# Reading the interface between a minibinder and CyaY

Our target is the CyaY protein: MNPQSFAVTVESTLDDLQNRIEADAPEVECDLVDSVLTLLLPDDGQIIINRQEAAQQIWLACSDGPARFSWQGDAWQDSRTGESLKQAVGRLLSLHLGHPVSLG

We start from this minibinder: PSREEDKQYIKEFRDMFYVMREILMLLHEVLADLGNQKAKKELKEKMEKLAKMREDFLKNAKDEDAVKVFLALYELFVDFVNELIEAWKAKN

Modelled complex:
Amino acid sequence: MNPQSFAVTVESTLDDLQNRIEADAPEVECDLVDSVLTLLLPDDGQIIINRQEAAQQIWLACSDGPARFSWQGDAWQDSRTGESLKQAVGRLLSLHLGHPVSLG
Amino acid sequence: PSREEDKQYIKEFRDMFYVMREILMLLHEVLADLGNQKAKKELKEKMEKLAKMREDFLKNAKDEDAVKVFLALYELFVDFVNELIEAWKAKN
């Protein structure tokens, strides 16, 4: 993916993710600044989702451990787990919030 | 009150992430041209800055979850540094 396409795709992905979280899990506080999306959970946990241009990836860090996602043409996917970014965030939010969260 | 303290951790993580992005870009430049003394100097300075930030964070952090988030972020960084070095060795 070329640099401009990567940046646009990441921004679109993070904006979409923020909008979906605000709709489906409004108890989560979202902060999106300079392609760093921070999810602040009611249990005081944090999930950090950020772009890493050098890797051409989106990186995720939380107390449950790290993950990284590469663009597969139609989704950001973790090659280690097979999960998409949305699936991983939905799973982590469901775990930490104690109720199902589908990000669509 | 506690949300403002949580937002302070958000800023610290964001600042560390920015330094990590700079380091990875500089490392790529250095590996592409080992004679680039400016990039090497900047890389060293940023690595020292990150080391200080890590030391300060681990020394001062009171929140166990914040420490775990930091360790996850740092693991991603270290793993990718190693990947860049190994990829460079395979080509050279």

The structures and binding changes we discuss are all computed predictions, not measurements.

## 1. F80I

We begin on the binder's third helix, where F80 rests against the target's A54, A55 and W59. The binder with F80I should bind far less avidly than the starting design, which remains our running best. The variant cannot even be placed reliably on the target. Isoleucine is still hydrophobic, so this patch probably needs the reach and flat face of the ring.

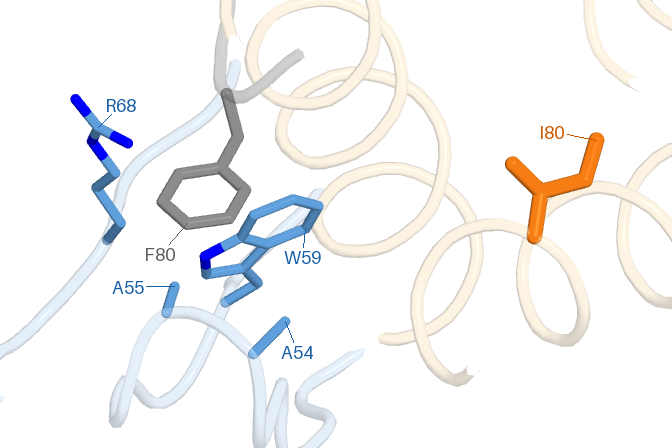
F80I, laid onto the earlier pose beside target A54, A55, W59 and R68, with the old side chain gray, the new one orange and target residues blue. Throughout, dashed lines are the polar contacts of just the one model drawn; the text follows the consensus of the predictions, so the two can differ.

## 2. V69A

Further back along that helix, V69 nestles against the target's I48, A61 and C62. When V69A is applied, binding should weaken, so we keep valine. Of those partners, alanine reaches only C62. The smaller side chain likely leaves a gap, and new contacts elsewhere do not make up for it.

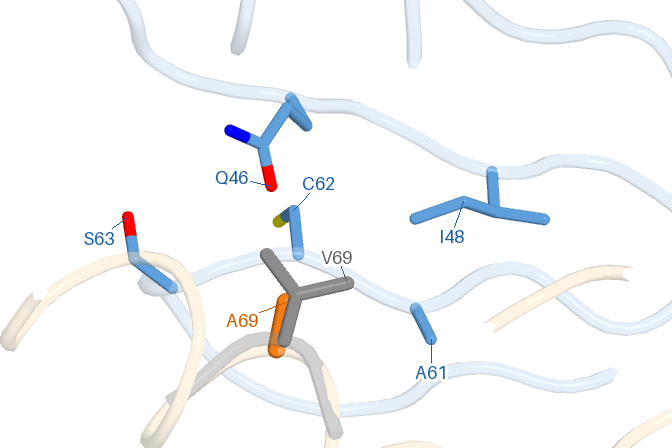
V69A beside target Q46, I48, A61, C62 and S63.

## 3. V69K

What about a long, charged side chain against the same target residues? The V69K variant is predicted to bind much less tightly than the running best, and valine stays. No dependable arrangement of the complex emerges, so we can only infer that lysine's length and charge suit this largely nonpolar spot poorly.

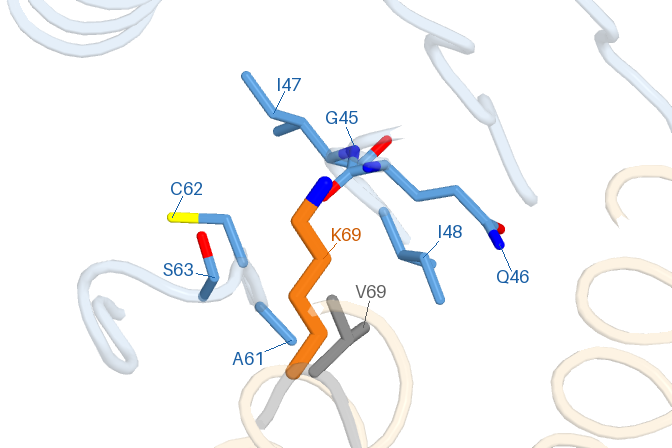
V69K, laid onto the earlier pose near target Q46, I48, A61 and C62.

## 4. D6I

Now we cross to the binder's first helix, where D6 sits close to the target's D44. With D6I in place, the target is expected to be engaged better, and this variant becomes the running best.

Isoleucine lies against the target's L40, D44 and Q46, while binder K7 picks up a contact with L40. The likely benefit is twofold: repulsion between negative charges disappears, and a nonpolar side chain adds packing.

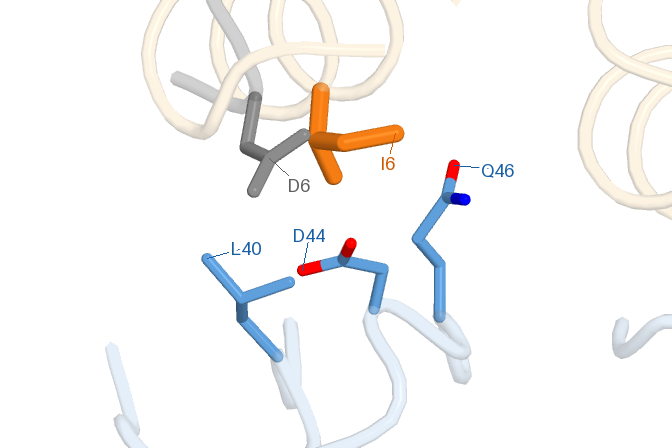
D6I beside target L40, D44 and Q46.

## 5. V69K on the new background

With D6I carried forward, binder V69 touches the target's A61, C62 and S63. Introduce V69K here and what you get is a steep decline in predicted binding, so we keep valine again.

This time we can inspect the lysine, which hydrogen-bonds to target Q46 and lies along I48, A61 and C62. Those contacts probably cannot repay the cost of taking a charged group partly out of water.

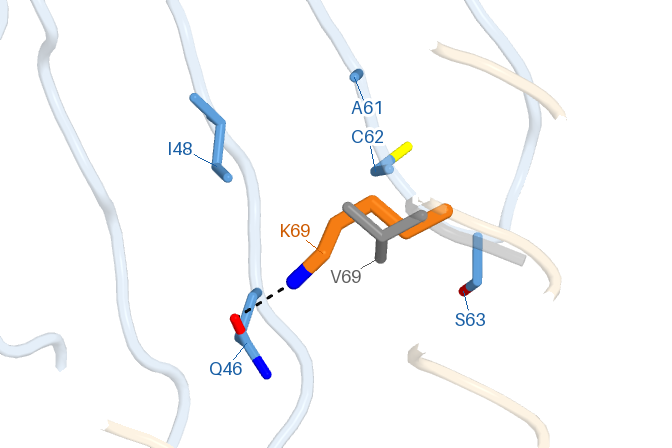
V69K among target Q46, I48, A61, C62 and S63.

## 6. F13I and A72N

Next come two substitutions together. F13, on the first helix, touches target I48, and A72, on the third, touches target A61, G65 and P66. Per the model, F13I with A72N probably boosts affinity, and both join the running best.

Binder I13 keeps the contact with I48. Binder N72 stays against G65 and P66 and adds a hydrogen bond to the backbone of target C62. A short amide pairing with exposed backbone is an appealing explanation, but we cannot assign the gain to either substitution alone.

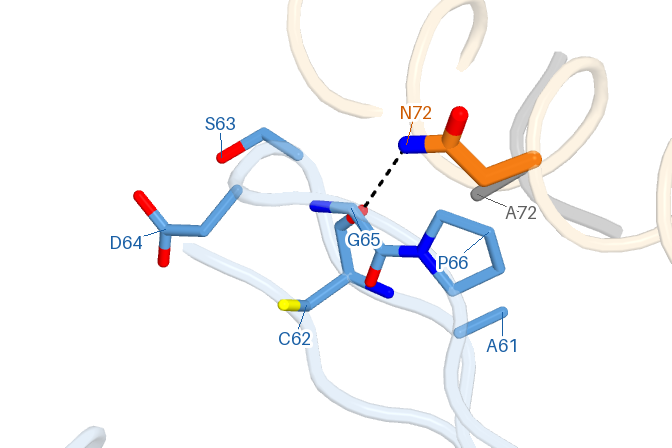
A72N beside the target stretch from A61 to P66.

## 7. A66F

Binder A66, on the third helix, only grazes the target's Q46. The binder with A66F should bind far less avidly than the running best, so alanine stays.

The ring does settle against Q46, but binder R3 loses its contacts with target L40, L41 and D44. The added bulk may shift how the binder sits, although these contacts alone do not explain so large a drop.

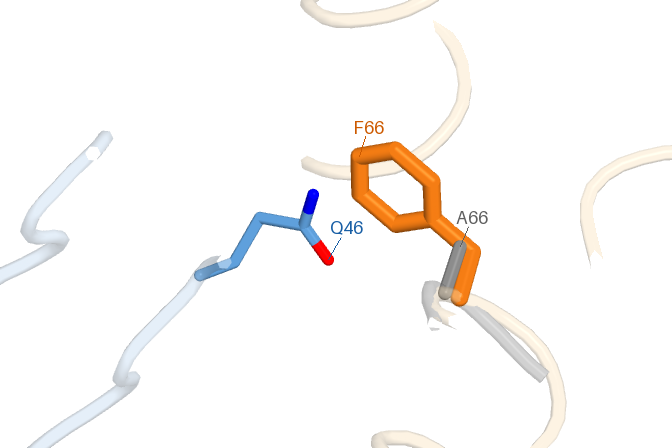
A66F beside target Q46.

## 8. K68S

Nearby on the same helix, K68 leans on the target's S63. When K68S is applied, binding should persist about unchanged, and the running best stands. Serine touches S63 too, which suggests that this contact needs neither lysine's length nor its charge.

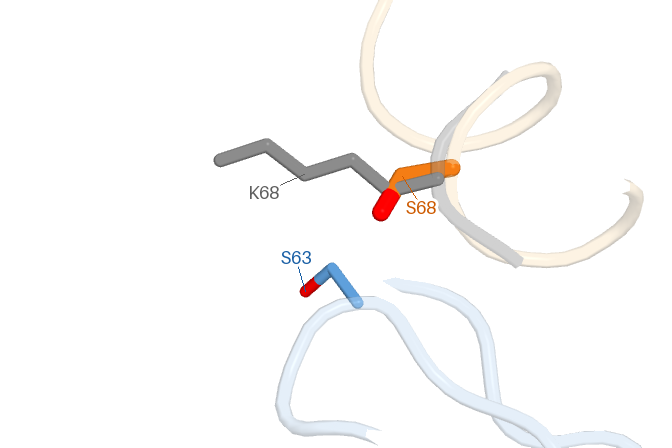
K68S beside target S63.

## 9. D63S

In a binder loop, D63 hydrogen-bonds to the target's Q46. The D63S variant is predicted to bind about as tightly as the running best, and we do not carry it forward. Serine loses the bond and merely brushes Q46. Perhaps water is about as good a partner for these groups as they are for each other.

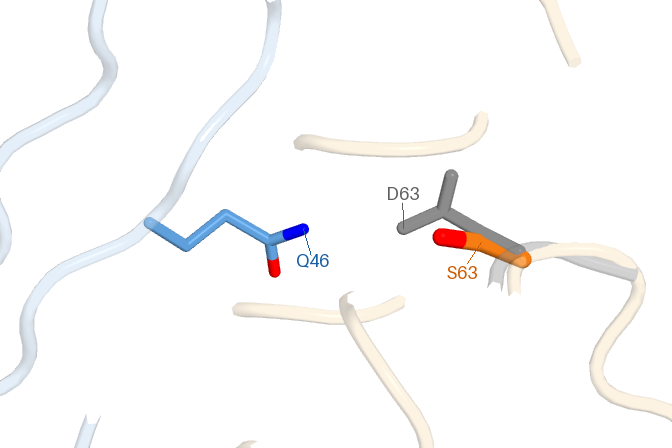
D63S beside target Q46.

## 10. M25K

Back on the first helix, M25 rests on the target's A54. With M25K in place, the target should be engaged about as well as by the running best, which we retain. Lysine finds no lasting partner, but binder L24 now touches A54 and may cover for the missing methionine.

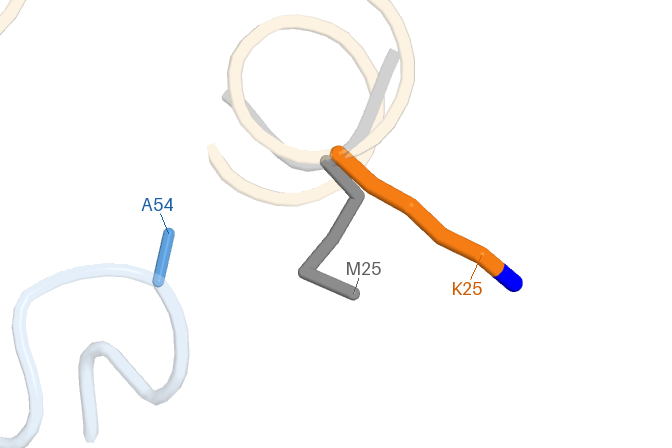
M25K beside target A54.

## 11. K7M and R21H

This variant changes two basic residues on the first helix. K7 forms a salt bridge with target E29 and touches L40. R21 hydrogen-bonds to the backbone of target D34, S35 and R51, though it lies near R51's positive charge. Introduce K7M with R21H and you get a decline in predicted binding, so neither is kept.

Methionine loses the salt bridge and scarcely reaches L40. Histidine trades the backbone bonds for hydrogen bonds to target Q52 and E53. Either loss could be responsible, and the pair does not tell us which.

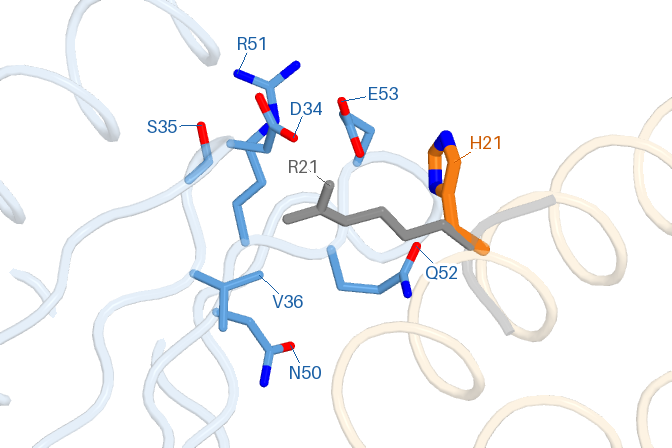
R21H among target D34, S35, R51, Q52 and E53.

## 12. E75R and L76D

On the third helix, E75 just skims target P66, while L76 lies against target W59, P66, A67 and R68. Per the model, E75R with L76D probably lowers affinity sharply, and the running best holds.

The binder now sits differently, with R75 faintly touching target T38 and I48 and D76 making no stable contact. Putting a carboxylate where leucine covered tryptophan and proline is a plausible cause, but the charge reversal next door may contribute.

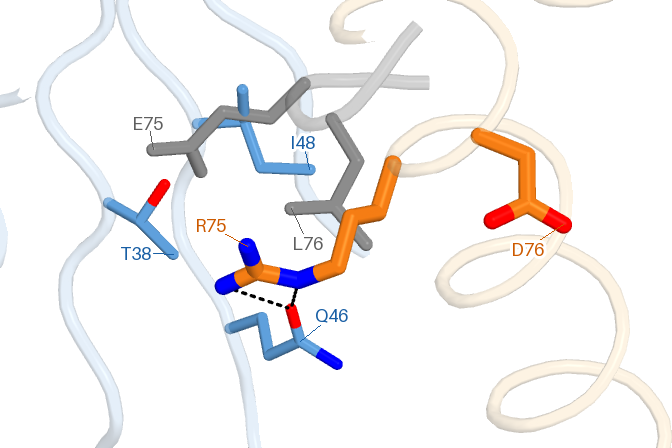
L76D and E75R, with the old binder laid onto the new pose, near target T38, Q46 and I48.

## 13. F17I

F17, on the first helix, spreads across the target's V36, N50, R51, Q52 and W59. The binder with F17I should bind more avidly than the running best, and it takes over that role.

Isoleucine retains only V36 and N50 as partners. Meanwhile, binder R14 gains packing against target V33, and binder Y18 exchanges its contact with target V36 for a hydrogen bond to D34. The smaller side chain may let its neighbours settle, so touching more of the target need not mean fitting it better.

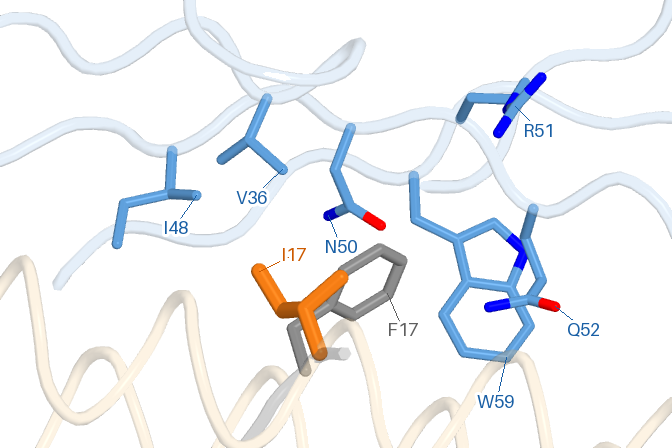
F17I among target V36, N50, R51, Q52 and W59.

## 14. I6N and F80R

We return to two familiar binder positions: I6, against target D44 and Q46, and F80, against target A54, A55 and W59. When I6N and F80R are applied, binding should weaken greatly, so both are left behind.

Binder N6 now hydrogen-bonds to the backbone of target S63, and R80 forms a salt bridge with target D34. Such different partners mean that the binder has moved. Losing hydrophobic packing at one or both positions probably undoes the original fit.

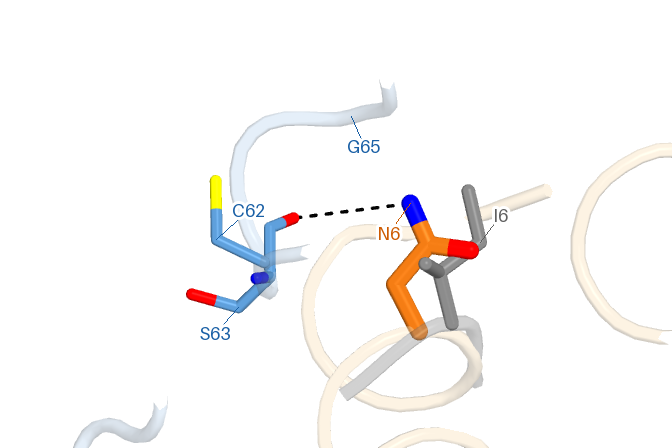
I6N, with the old binder laid onto the new pose, near target C62, S63 and G65.

## 15. D63Y

Now the binder's loop residue D63, hydrogen-bonded to target Q46, becomes aromatic. The D63Y variant is expected to bind about as tightly as the running best, so aspartate stays. Tyrosine bonds to the backbone of target D44 instead. Taken with the serine variant, this suggests a position that tolerates quite different side chains.

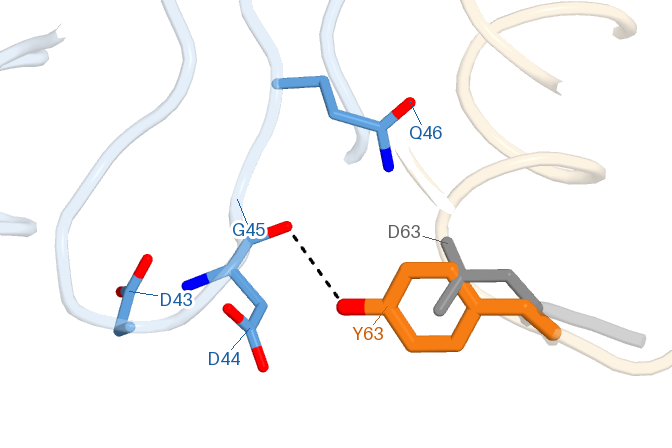
D63Y beside target D43, D44, G45 and Q46.

## 16. L24G and E83D

L24, on the first helix, touches target Q52, and E83, on the third, forms a salt bridge with target R68. With L24G and E83D in place, the target should be engaged about as well as before, and the running best is unchanged.

Glycine makes only glancing contact with target A54, while the shorter aspartate still reaches R68. New packing, of binder R21 against target R51 and binder F77 against target W59, may offset the loss of leucine.

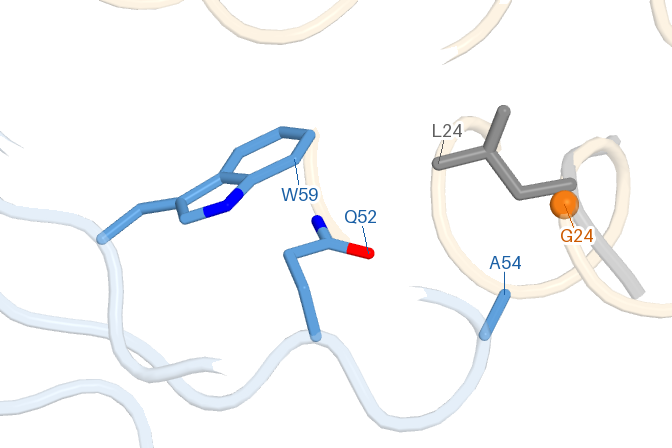
L24G near target Q52, A54 and W59.

## 17. R3L and A66S

Early in the first helix, R3 forms salt bridges with target E29 and D44, touches L40 and hydrogen-bonds to the backbone of L41. Binder A66 sits just within reach of target Q46. Introduce R3L with A66S and you get no real shift in predicted binding, so neither is adopted.

Leucine keeps only the L40 contact, and serine gains a hydrogen bond to Q46. Either the arginine's polar contacts are worth less than they appear, or the substitutions offset each other.

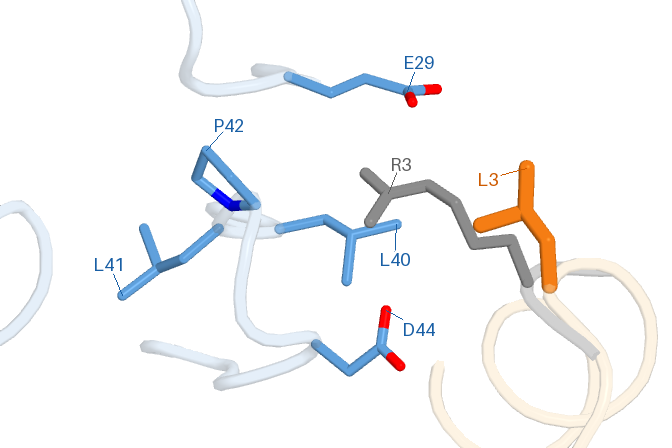
R3L beside target E29, L40, L41, P42 and D44.

## What CyaY wants from a binder

Our overall best is variant 13, which carries D6I, F13I, F17I and A72N and is predicted to bind far better than the start.

Here is its sequence: PSREEIKQYIKEIRDMIYVMREILMLLHEVLADLGNQKAKKELKEKMEKLAKMREDFLKNAKDEDAVKVFLNLYELFVDFVNELIEAWKAKN

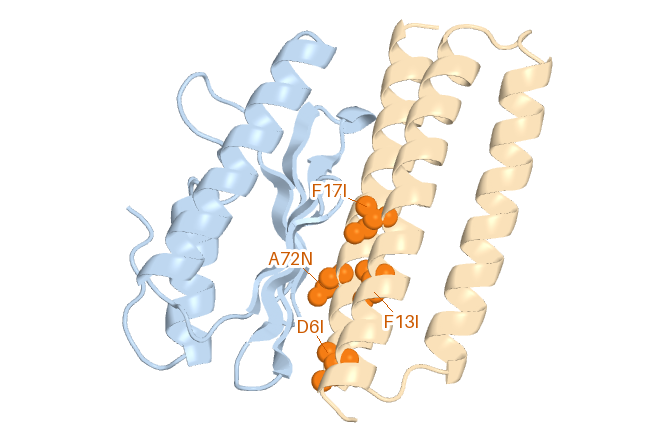
The whole final complex, with the target pale blue, the binder pale orange and the side chains that differ from the start as orange spheres.

The predictions favor well-fitted hydrophobic side chains along the binder's third helix: valine at 69 against target I48, A61 and C62, and an aromatic ring at 80 against target A54, A55 and W59. Leucine at 76, over target W59 and P66, probably belongs with them. On the first helix, they favor isoleucine at 6, beside target D44, and at 17, against target V36 and N50. Isoleucine at 13 and asparagine at 72 are supported as a pair.

Around that core, they favor keeping binder K7 and R21 together, facing target E29 and the backbone around D34. Binder positions 25, 63 and 68 look more forgiving, as do 3, 24 and 83 in the combinations tried.

What should you avoid in the binder? The predictions argue against an acid at 6, bulk at 66, a smaller or charged residue at 69, losing the ring at 80 and, less certainly, a charge at 76.